# Side-chain changes in an antibody Fv modelled against arsenate reductase

The target is arsenate reductase from Bacteroidota.

Target sequence: MEDKIYHLSTCDTNRKILAEVKPGKKVKQINIKENNISEEDLDYVAEQLGGYEQVFSRKAQKYRKLGLHERELSEQEIKQLILEEYTFLKRPVSIINGKAFAGYTKEMVEGLKAELHAKKK

Starting Fv, with VH and VL each numbered sequentially: VH: QVQLQQWGAGLLKPSETLSLTCAVYGVSVTDRYWYWIRQPPGKGLEWIGEIENPVYPFYNPSLKSRVTISVDTSKNQFSLKLSSVTAADTAVYYCARNDNEDSGYYDARFDIWGQGTMVTVSS VL: DIQMTQSPSSLSASVGDRVTITCRASQSGSDDTNWYQQKPGKAPKLLIYASHFLQSGVPSRFSGSGSGTDFTLTISSLQPEDFATYYCQQDDDDTVTFGQGTKLEIK

Structure prediction before any mutation:
Amino acid sequence: MEDKIYHLSTCDTNRKILAEVKPGKKVKQINIKENNISEEDLDYVAEQLGGYEQVFSRKAQKYRKLGLHERELSEQEIKQLILEEYTFLKRPVSIINGKAFAGYTKEMVEGLKAELHAKKK
Amino acid sequence: QVQLQQWGAGLLKPSETLSLTCAVYGVSVTDRYWYWIRQPPGKGLEWIGEIENPVYPFYNPSLKSRVTISVDTSKNQFSLKLSSVTAADTAVYYCARNDNEDSGYYDARFDIWGQGTMVTVSS
Amino acid sequence: DIQMTQSPSSLSASVGDRVTITCRASQSGSDDTNWYQQKPGKAPKLLIYASHFLQSGVPSRFSGSGSGTDFTLTISSLQPEDFATYYCQQDDDDTVTFGQGTKLEIK
């Protein structure tokens, strides 16, 4: 599994996270506005994190514009929404040494930084 | 430097319509989300609603039937109308800016506020 | 509709003290809790956004943490200008909700 970070380059929290964790040149940085998350990577991250709900963003403008706030969504619906529209992906999403990270909490940022800079045995 | 300046009538009678205007300086009114937030005297803050682009307002469900937020792009202003006011609508009213540089996301963090307008609804 | 409950409602402290204010959301959502400072007669001022990012121009003695339903604002060493009311705020359920406020007073 290739090391990569899905991010939004114009998002200040994503820029601050990347500046803090300093992923290095070997980590692929993918701007989700240009290239949304692949189905393969989305499935992988969702399985590790406990569901597509864990990588779904209700902050997308389309969440309210499509009336999604008025009903419950199944896991399969959430998956399709994320694949069709990048703003539904919680960001950043990282796969580092096969380990998945999603979001911008302090705990996530610290864990991502630690994984990126773990010494190899 | 972005600044917000607001004005409108501060004393209303019950059943009248509250009307406030917020002028935006230093950035286009079309570049961000714009908000109205109120604070009854001695109480906490309540979100009234927002607008991005003139065609996409979103309102607090508890006020939705009485609220209109609109944009005048030619004057670089946005406004609030709240119909059928009662004493419960007495508050300081603030306009505010969403500090989100990225379009396509709703991210209500308010980095710049107007100076506030005290609106009193008489009994 | 998400309710935000702050603890404590009021707090007395001395200059130099370390202070922690908590905010609890009624249900789990995004980790996008913001914190504001408000002084009498003034508009609120943004301090912390997305739970832990410091707004430009805000002193580093302010910090935030938390995720899920529990969030904290910490002031590491109180200064005289920090006596104010503090609000948490969230927008996780397509609405914007503020906590009821925590008044921080001089002891």

Every structure and binding outcome described here comes from computation, not from experiment.

## 1. VL A50→L and VL F53→H

In the starting design, which is the first reference, VL A50 rests against target Y104, while VL F53 lies across target T13, K16 and I17. With both changed, computed binding goes down sharply. The candidate cannot be placed on the target with confidence, so its contacts offer no explanation. Losing a hydrophobic ring from the helix that bears T13, K16 and I17 may contribute, but the two changes cannot be separated.

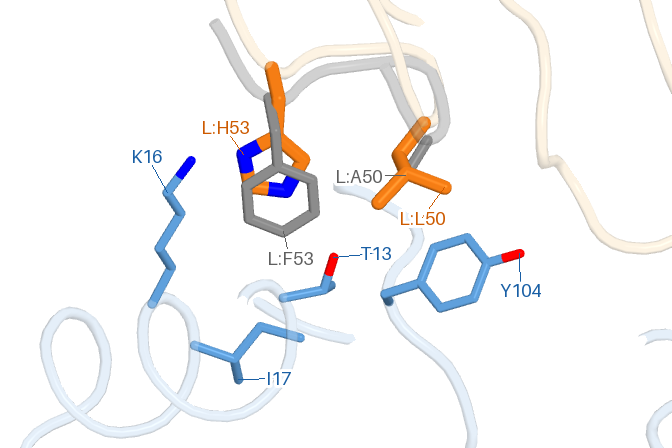
VL F53→H and A50→L near target T13, K16, I17 and Y104, with old side chains gray, new ones orange and target residues blue. These views use one predicted model apiece and draw its polar contacts as dashes; the text goes by what most predictions agree on, which may be fewer bonds.

## 2. VH N100→D and VL H52→Y

VH N100 has no lasting contact with the target. VL H52 hydrogen-bonds to the backbone of target Y104 and K106 and leans on T105 and K106. The modelled interaction gets stronger, and this candidate becomes the reference.

VH D100 only grazes target Q61. VL Y52 keeps the bond to Y104 and the packing against K106. Elsewhere VH Y105 reaches target Y86 and VL L54 gains a backbone bond to K16, although VH R109 loses its salt bridge to D12. The larger ring may cover the lysine better, or the added acid may suit a basic site.

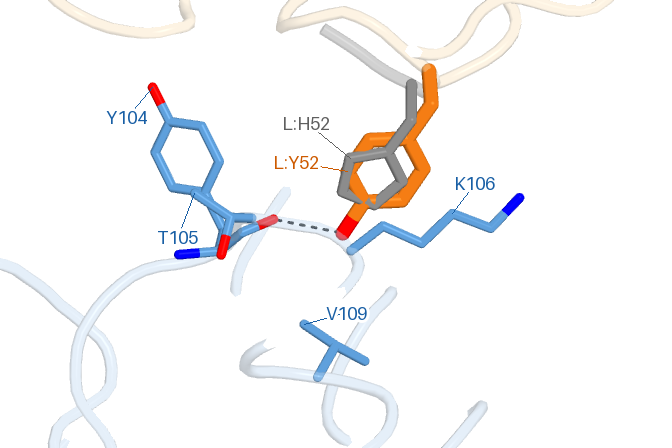
VL H52→Y beside target Y104, T105, K106 and V109.

## 3. VH Y106→R

VH Y106, in CDR-H3, shares a backbone hydrogen bond with target K59 and lies against R64. The predicted effect is positive, and the arginine is carried forward.

VH R106 preserves both contacts despite bringing a positive charge near R64, and its neighbour VH D107 gains a salt bridge to target K59. Arginines can stack through their flat guanidinium groups, which may make the like charges tolerable while the loop settles into a better position.

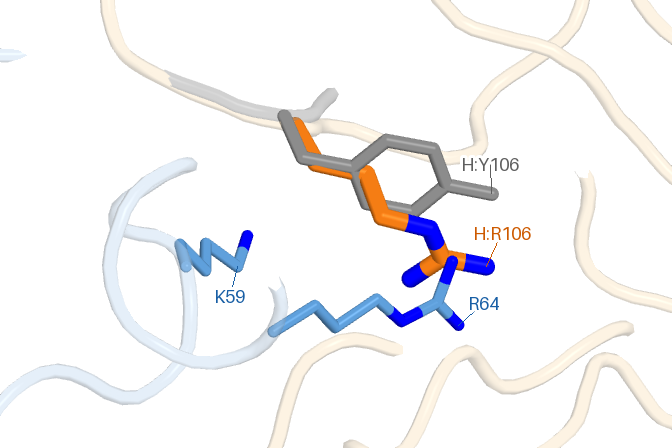
VH Y106→R with target K59 and R64.

## 4. VH E52→L and VL D31→E

VH E52 forms a salt bridge with target K65, and VL D31 touches target T105. Computed binding goes up, so both changes enter the reference.

VH L52 trades the salt bridge for packing against target Q61, which also gains backbone bonds from VH D31 and Y105. VL E31 still touches T105 and now pairs with target K90, presumably thanks to its extra methylene. Either change could account for the gain.

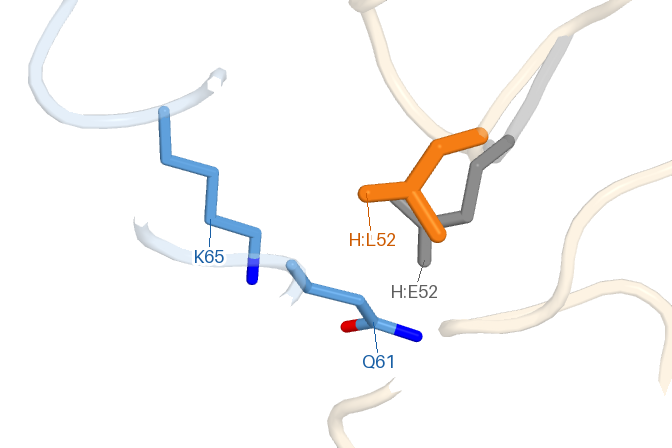
VH E52→L with target Q61 and K65.

## 5. VL L54→Y

VL L54 meets target K16 through a backbone hydrogen bond. The predicted effect of tyrosine here is neutral, and the reference stands. The bond survives, as expected of a contact that does not use the side chain. VL E31 loses its bridge to target K90 at no evident cost, which suggests that this pair is dispensable.

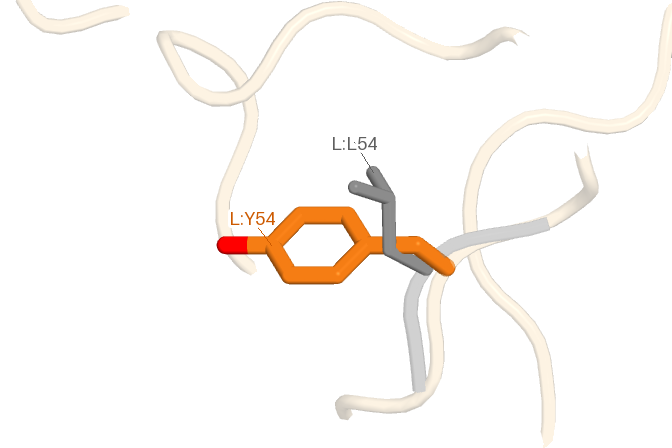
VL L54→Y, with no target residue close enough to be drawn.

## 6. VH D31→T and VH F58→K

VH D31 makes a backbone bond to target Q61, and VH F58 sits against target R64 and H69. The modelled interaction gets much weaker.

VH T31 falls out of contact. VH K58 loses H69 and sets its charge beside R64, while VH L52 comes away from Q61. Replacing a ring that can stack on arginine with a flexible cation is plausibly costly, although the change at VH 31 may share the blame.

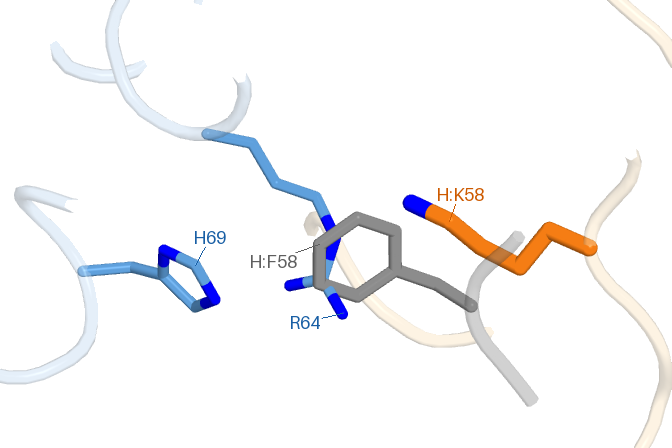
VH F58→K beside target R64 and H69.

## 7. VH F58→L and VH D102→Y

Here VH F58, the partner of target R64 and H69, changes along with VH D102, which touches target L8 and C11, hydrogen-bonds to T10 and pairs with R91. Computed binding goes down.

VH L58 reaches only R64, and VH R106 no longer lies against that arginine. VH Y102 rests on T10 and C11 without the hydrogen bond or salt bridge. Both positions give up contacts, so the loss could stem from either.

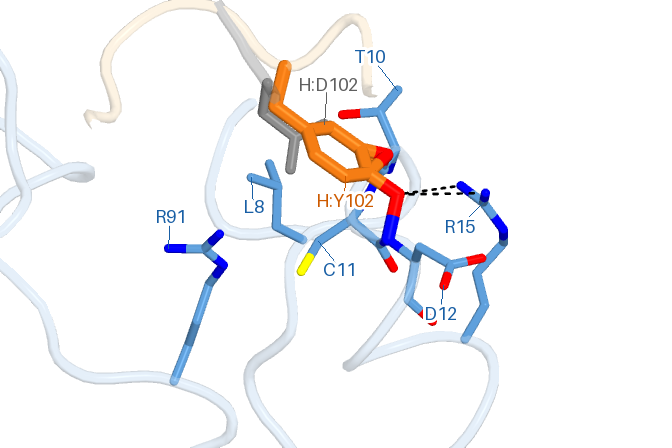
VH D102→Y among target L8, T10, C11, D12, R15 and R91.

## 8. VH Y56→E and VH R106→E

VH Y56 lies along target K65, while VH R106 bonds to the K59 backbone and adjoins R64. The predicted effect is strongly negative.

The Fv shifts on the target. VH E56 finds no stable partner, and VH E106 turns to target S57, K59 and R91, forming a salt bridge with R91 as VH D102 loses its own. Acids look attractive for so basic a surface, but these two seem to pull the binder out of register.

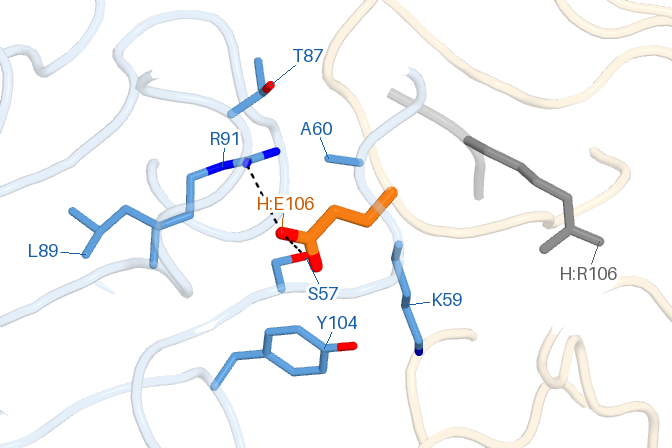
VH R106→E with target S57, K59, A60, T87, L89, R91 and Y104.

## 9. VH Y105→H and VL F53→T

VH Y105 nestles among target L8, K59, Y86, T87 and R91, with a hydrogen bond to R91 and a backbone bond to Q61. VL F53 covers target T13, K16 and I17. Computed binding falls a long way.

VH H105 keeps K59, T87 and R91 and adds A60 and a bond to the T87 backbone, but loses L8, Y86 and Q61. VL T53 touches only K16. Two smaller side chains probably leave both patches less well covered.

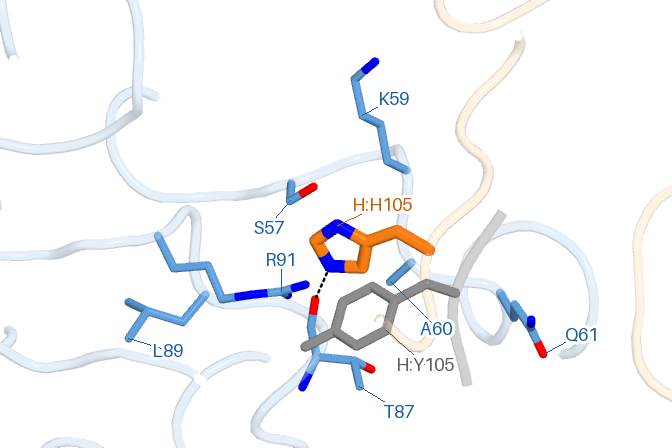
VH Y105→H with target S57, K59, A60, Q61, T87, L89 and R91.

## 10. VH Y33→I and VH R106→K

VH Y33 only brushes target Q61 and R64, whereas VH R106 engages K59 and R64. In this candidate the modelled interaction gets weaker.

VH I33 settles against Q61, and VH K106 reproduces the arginine's contacts. However, VH D31 loses its bond to Q61, and VH D102 lets go of target T10 and C11. Positive charge alone may not replace the guanidinium group, but the change at VH 33 confounds that reading.

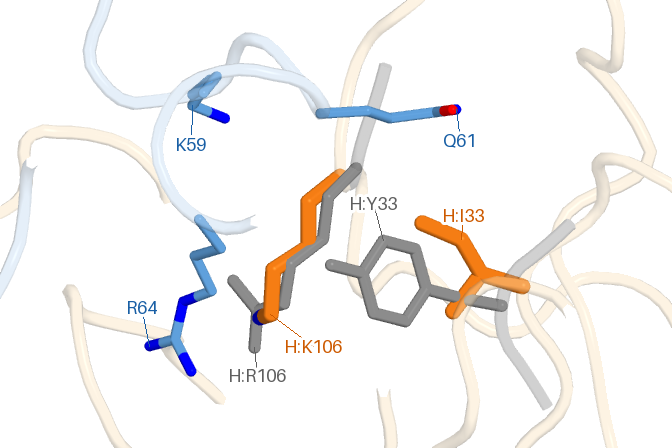
VH R106→K and Y33→I near target K59, Q61 and R64.

## 11. VH Y105→H

This change to the tyrosine that spans target L8, K59, Y86, T87 and R91 is now made alone. The predicted effect is negative.

Histidine again misses L8, Y86 and the Q61 bond, and VH D102 loses its salt bridge to target R91. The pocket appears to need the longer reach of tyrosine. Because the drop is smaller than in candidate 9, VL F53→T probably carries a cost of its own there.

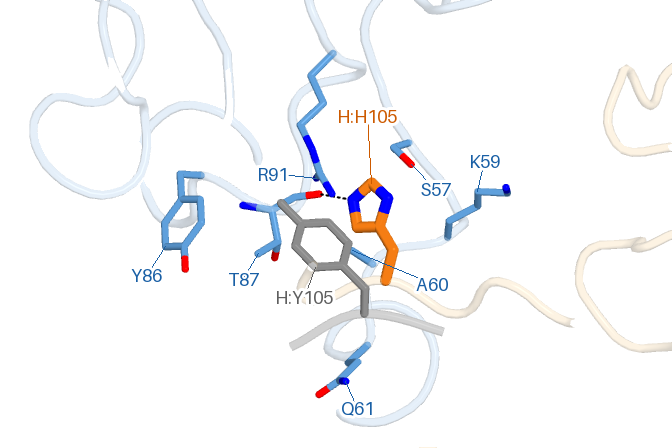
VH Y105→H among target S57, K59, A60, Q61, Y86, T87 and R91.

## 12. VH R106→Q

VH R106 holds the backbone of target K59 and lies close to the like-charged R64. With glutamine in its place, computed binding goes down steeply.

VH Q106 retains the backbone bond but no longer touches R64, and VH F58 loses target H69. Any relief from repulsion seems to be outweighed by lost packing. Tyrosine and lysine also reach R64, so contact alone does not explain the advantage of arginine, whose length and flat tip may both matter.

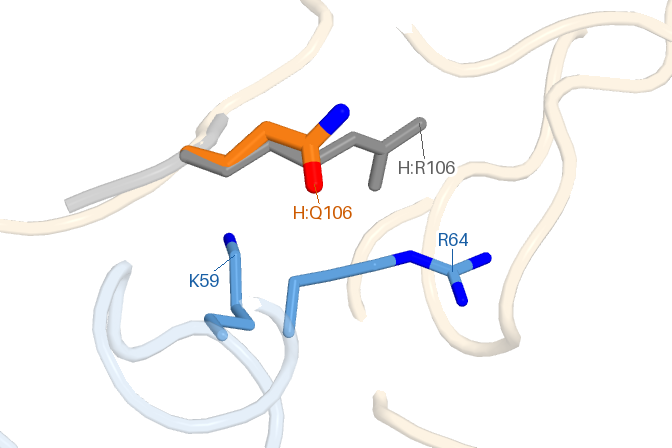
VH R106→Q with target K59 and R64.

## 13. VL D32→E and VL A50→S

VL D32 pairs with target K59 and both touches and hydrogen-bonds to Y104, against which VL A50 also rests. The modelled interaction is essentially unchanged, and neither change is adopted. VL E32 and S50 maintain all of these contacts, suggesting that the site accepts a longer acid and a small hydroxyl together.

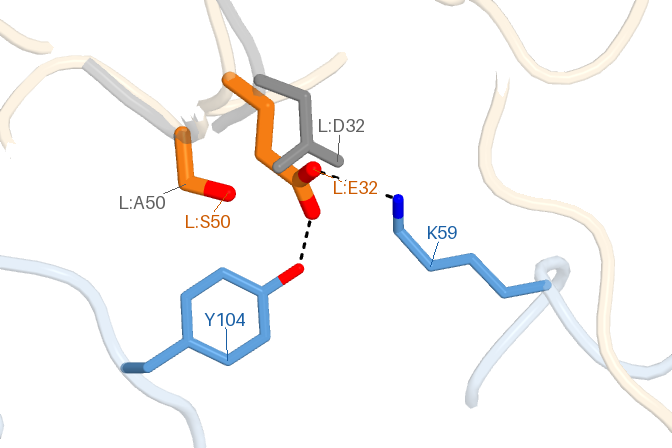
VL D32→E and A50→S beside target K59 and Y104.

## 14. VH G104→D and VL D94→L

VH G104 shares a backbone bond with target Q61, and VL D94 is only marginally in contact with target R64. Computed binding stays about level, leaving the reference in place.

VH D104 keeps that bond and adds a salt bridge to target K33, a hydrogen bond to Y86 and packing against T87. VL L94 gains H69 and a backbone bond to R64. These gains may be offset as VH D102 loses target C11 and R91 and VH D31 loses Q61.

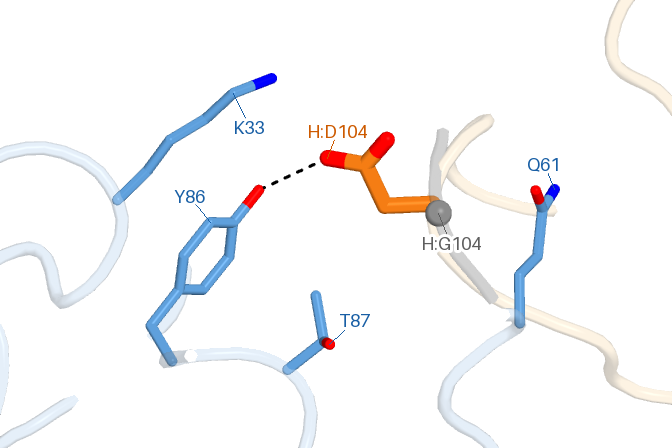
VH G104→D with target K33, Q61, Y86 and T87.

## 15. VL Y52→I

VL Y52 hydrogen-bonds to the backbone of target Y104 and lies over T105 and K106. The change has a large negative predicted effect.

VL I52 makes no persistent contact, and VH Y105 loses its bond to target Q61. Histidine and tyrosine both offer a flat ring with a hydrogen-bonding group. Isoleucine has neither, which likely explains why it cannot hold this edge of the site.

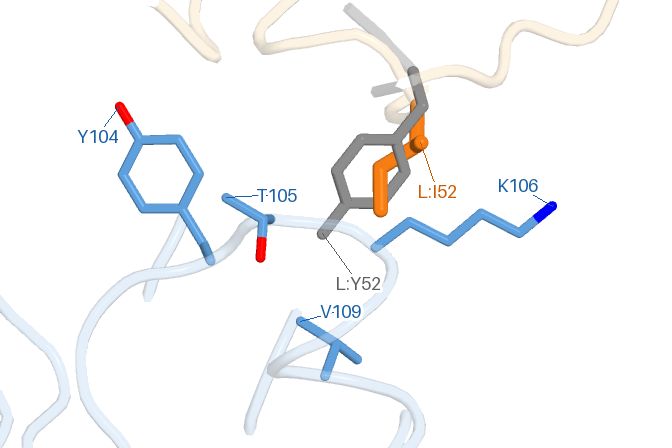
VL Y52→I near target Y104, T105, K106 and V109.

## 16. VH D31→S

The contact of VH D31 is its backbone bond to target Q61. Serine makes the modelled interaction weaker.

Like threonine earlier, VH S31 is out of contact, and VH D102 exchanges target T10, C11 and R91 for a salt bridge with K33. The aspartate may help position the binder through its charge. The lost backbone bond is not a full explanation, since candidate 14 loses it too.

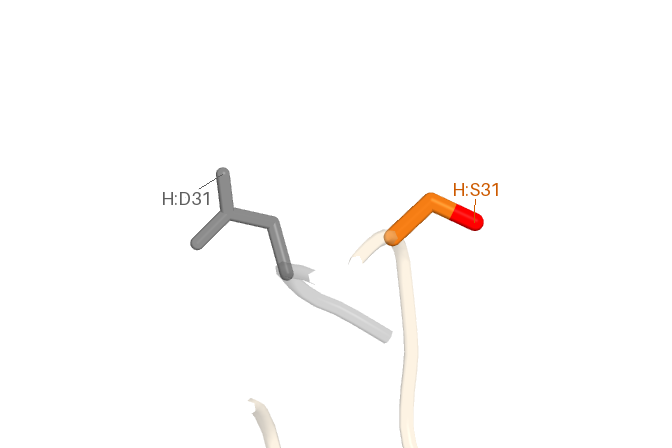
VH D31→S with the old binder laid onto the new pose and no target residue close enough to be drawn.

## 17. VH D102→V and VL A50→W

VH D102 engages target L8, T10, C11 and R91, while VL A50 touches only target Y104. The predicted effect is roughly nil, and the reference is retained.

VH V102 keeps only C11. VL W50 spreads across target T13, K59 and Y104, while VL Y49 loses its bond to D12 and VL F53 and L54 lose K16. New packing may balance the losses. Since tryptophan fits here, bulk at VL 50 is unlikely by itself to explain candidate 1.

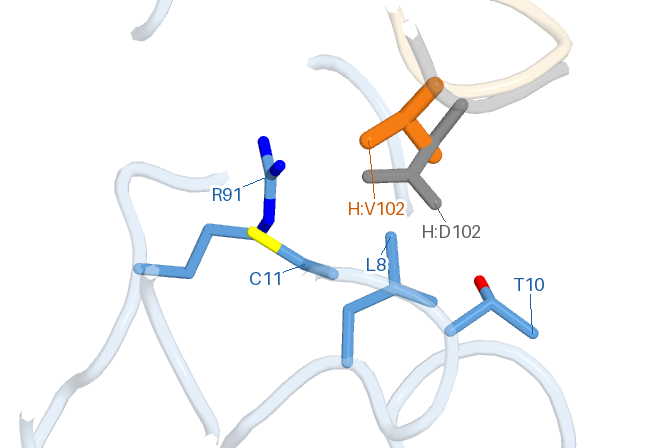
VH D102→V with target L8, T10, C11 and R91.

## The best design and what the predictions favor

Candidate 4 is the best design overall, carrying VH E52→L, N100→D and Y106→R with VL D31→E and H52→Y. Its computed binding is far stronger than that of the start, and its interface is predicted with confidence.

Final sequence: VH: QVQLQQWGAGLLKPSETLSLTCAVYGVSVTDRYWYWIRQPPGKGLEWIGEILNPVYPFYNPSLKSRVTISVDTSKNQFSLKLSSVTAADTAVYYCARNDDEDSGYRDARFDIWGQGTMVTVSS VL: DIQMTQSPSSLSASVGDRVTITCRASQSGSEDTNWYQQKPGKAPKLLIYASYFLQSGVPSRFSGSGSGTDFTLTISSLQPEDFATYYCQQDDDDTVTFGQGTKLEIK

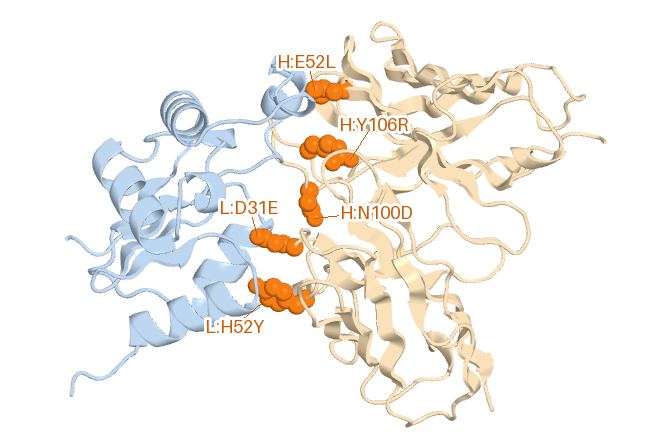
The final complex, with the target pale blue, the binder pale orange and side chains that differ from the start as orange spheres.

The predictions favor long or aromatic side chains at a few anchoring positions. Single changes give the clearest evidence: tyrosine at VH 105 for the pocket of target L8, Y86, T87 and R91; arginine at VH 106 beside target K59 and R64; and a hydrogen-bonding ring, tyrosine in the best design, at VL 52 against target Y104 to K106. Paired changes also point to phenylalanine at VL 53, over target T13, K16 and I17, and at VH 58, against target R64 and H69.

Acids surround these anchors. VH D107 and VL D32 pair with target K59, VH E50 pairs with R64, and aspartate is preferred to serine at VH 31. There is more latitude at VL 54 and, in the combinations tried, at VL 32, 50 and 94 and VH 102 and 104.

The models argue against shrinking the anchors and against choosing residues by charge alone, as with glutamates at VH 56 and 106. Extra contacts also bring no predicted benefit when they displace existing ones.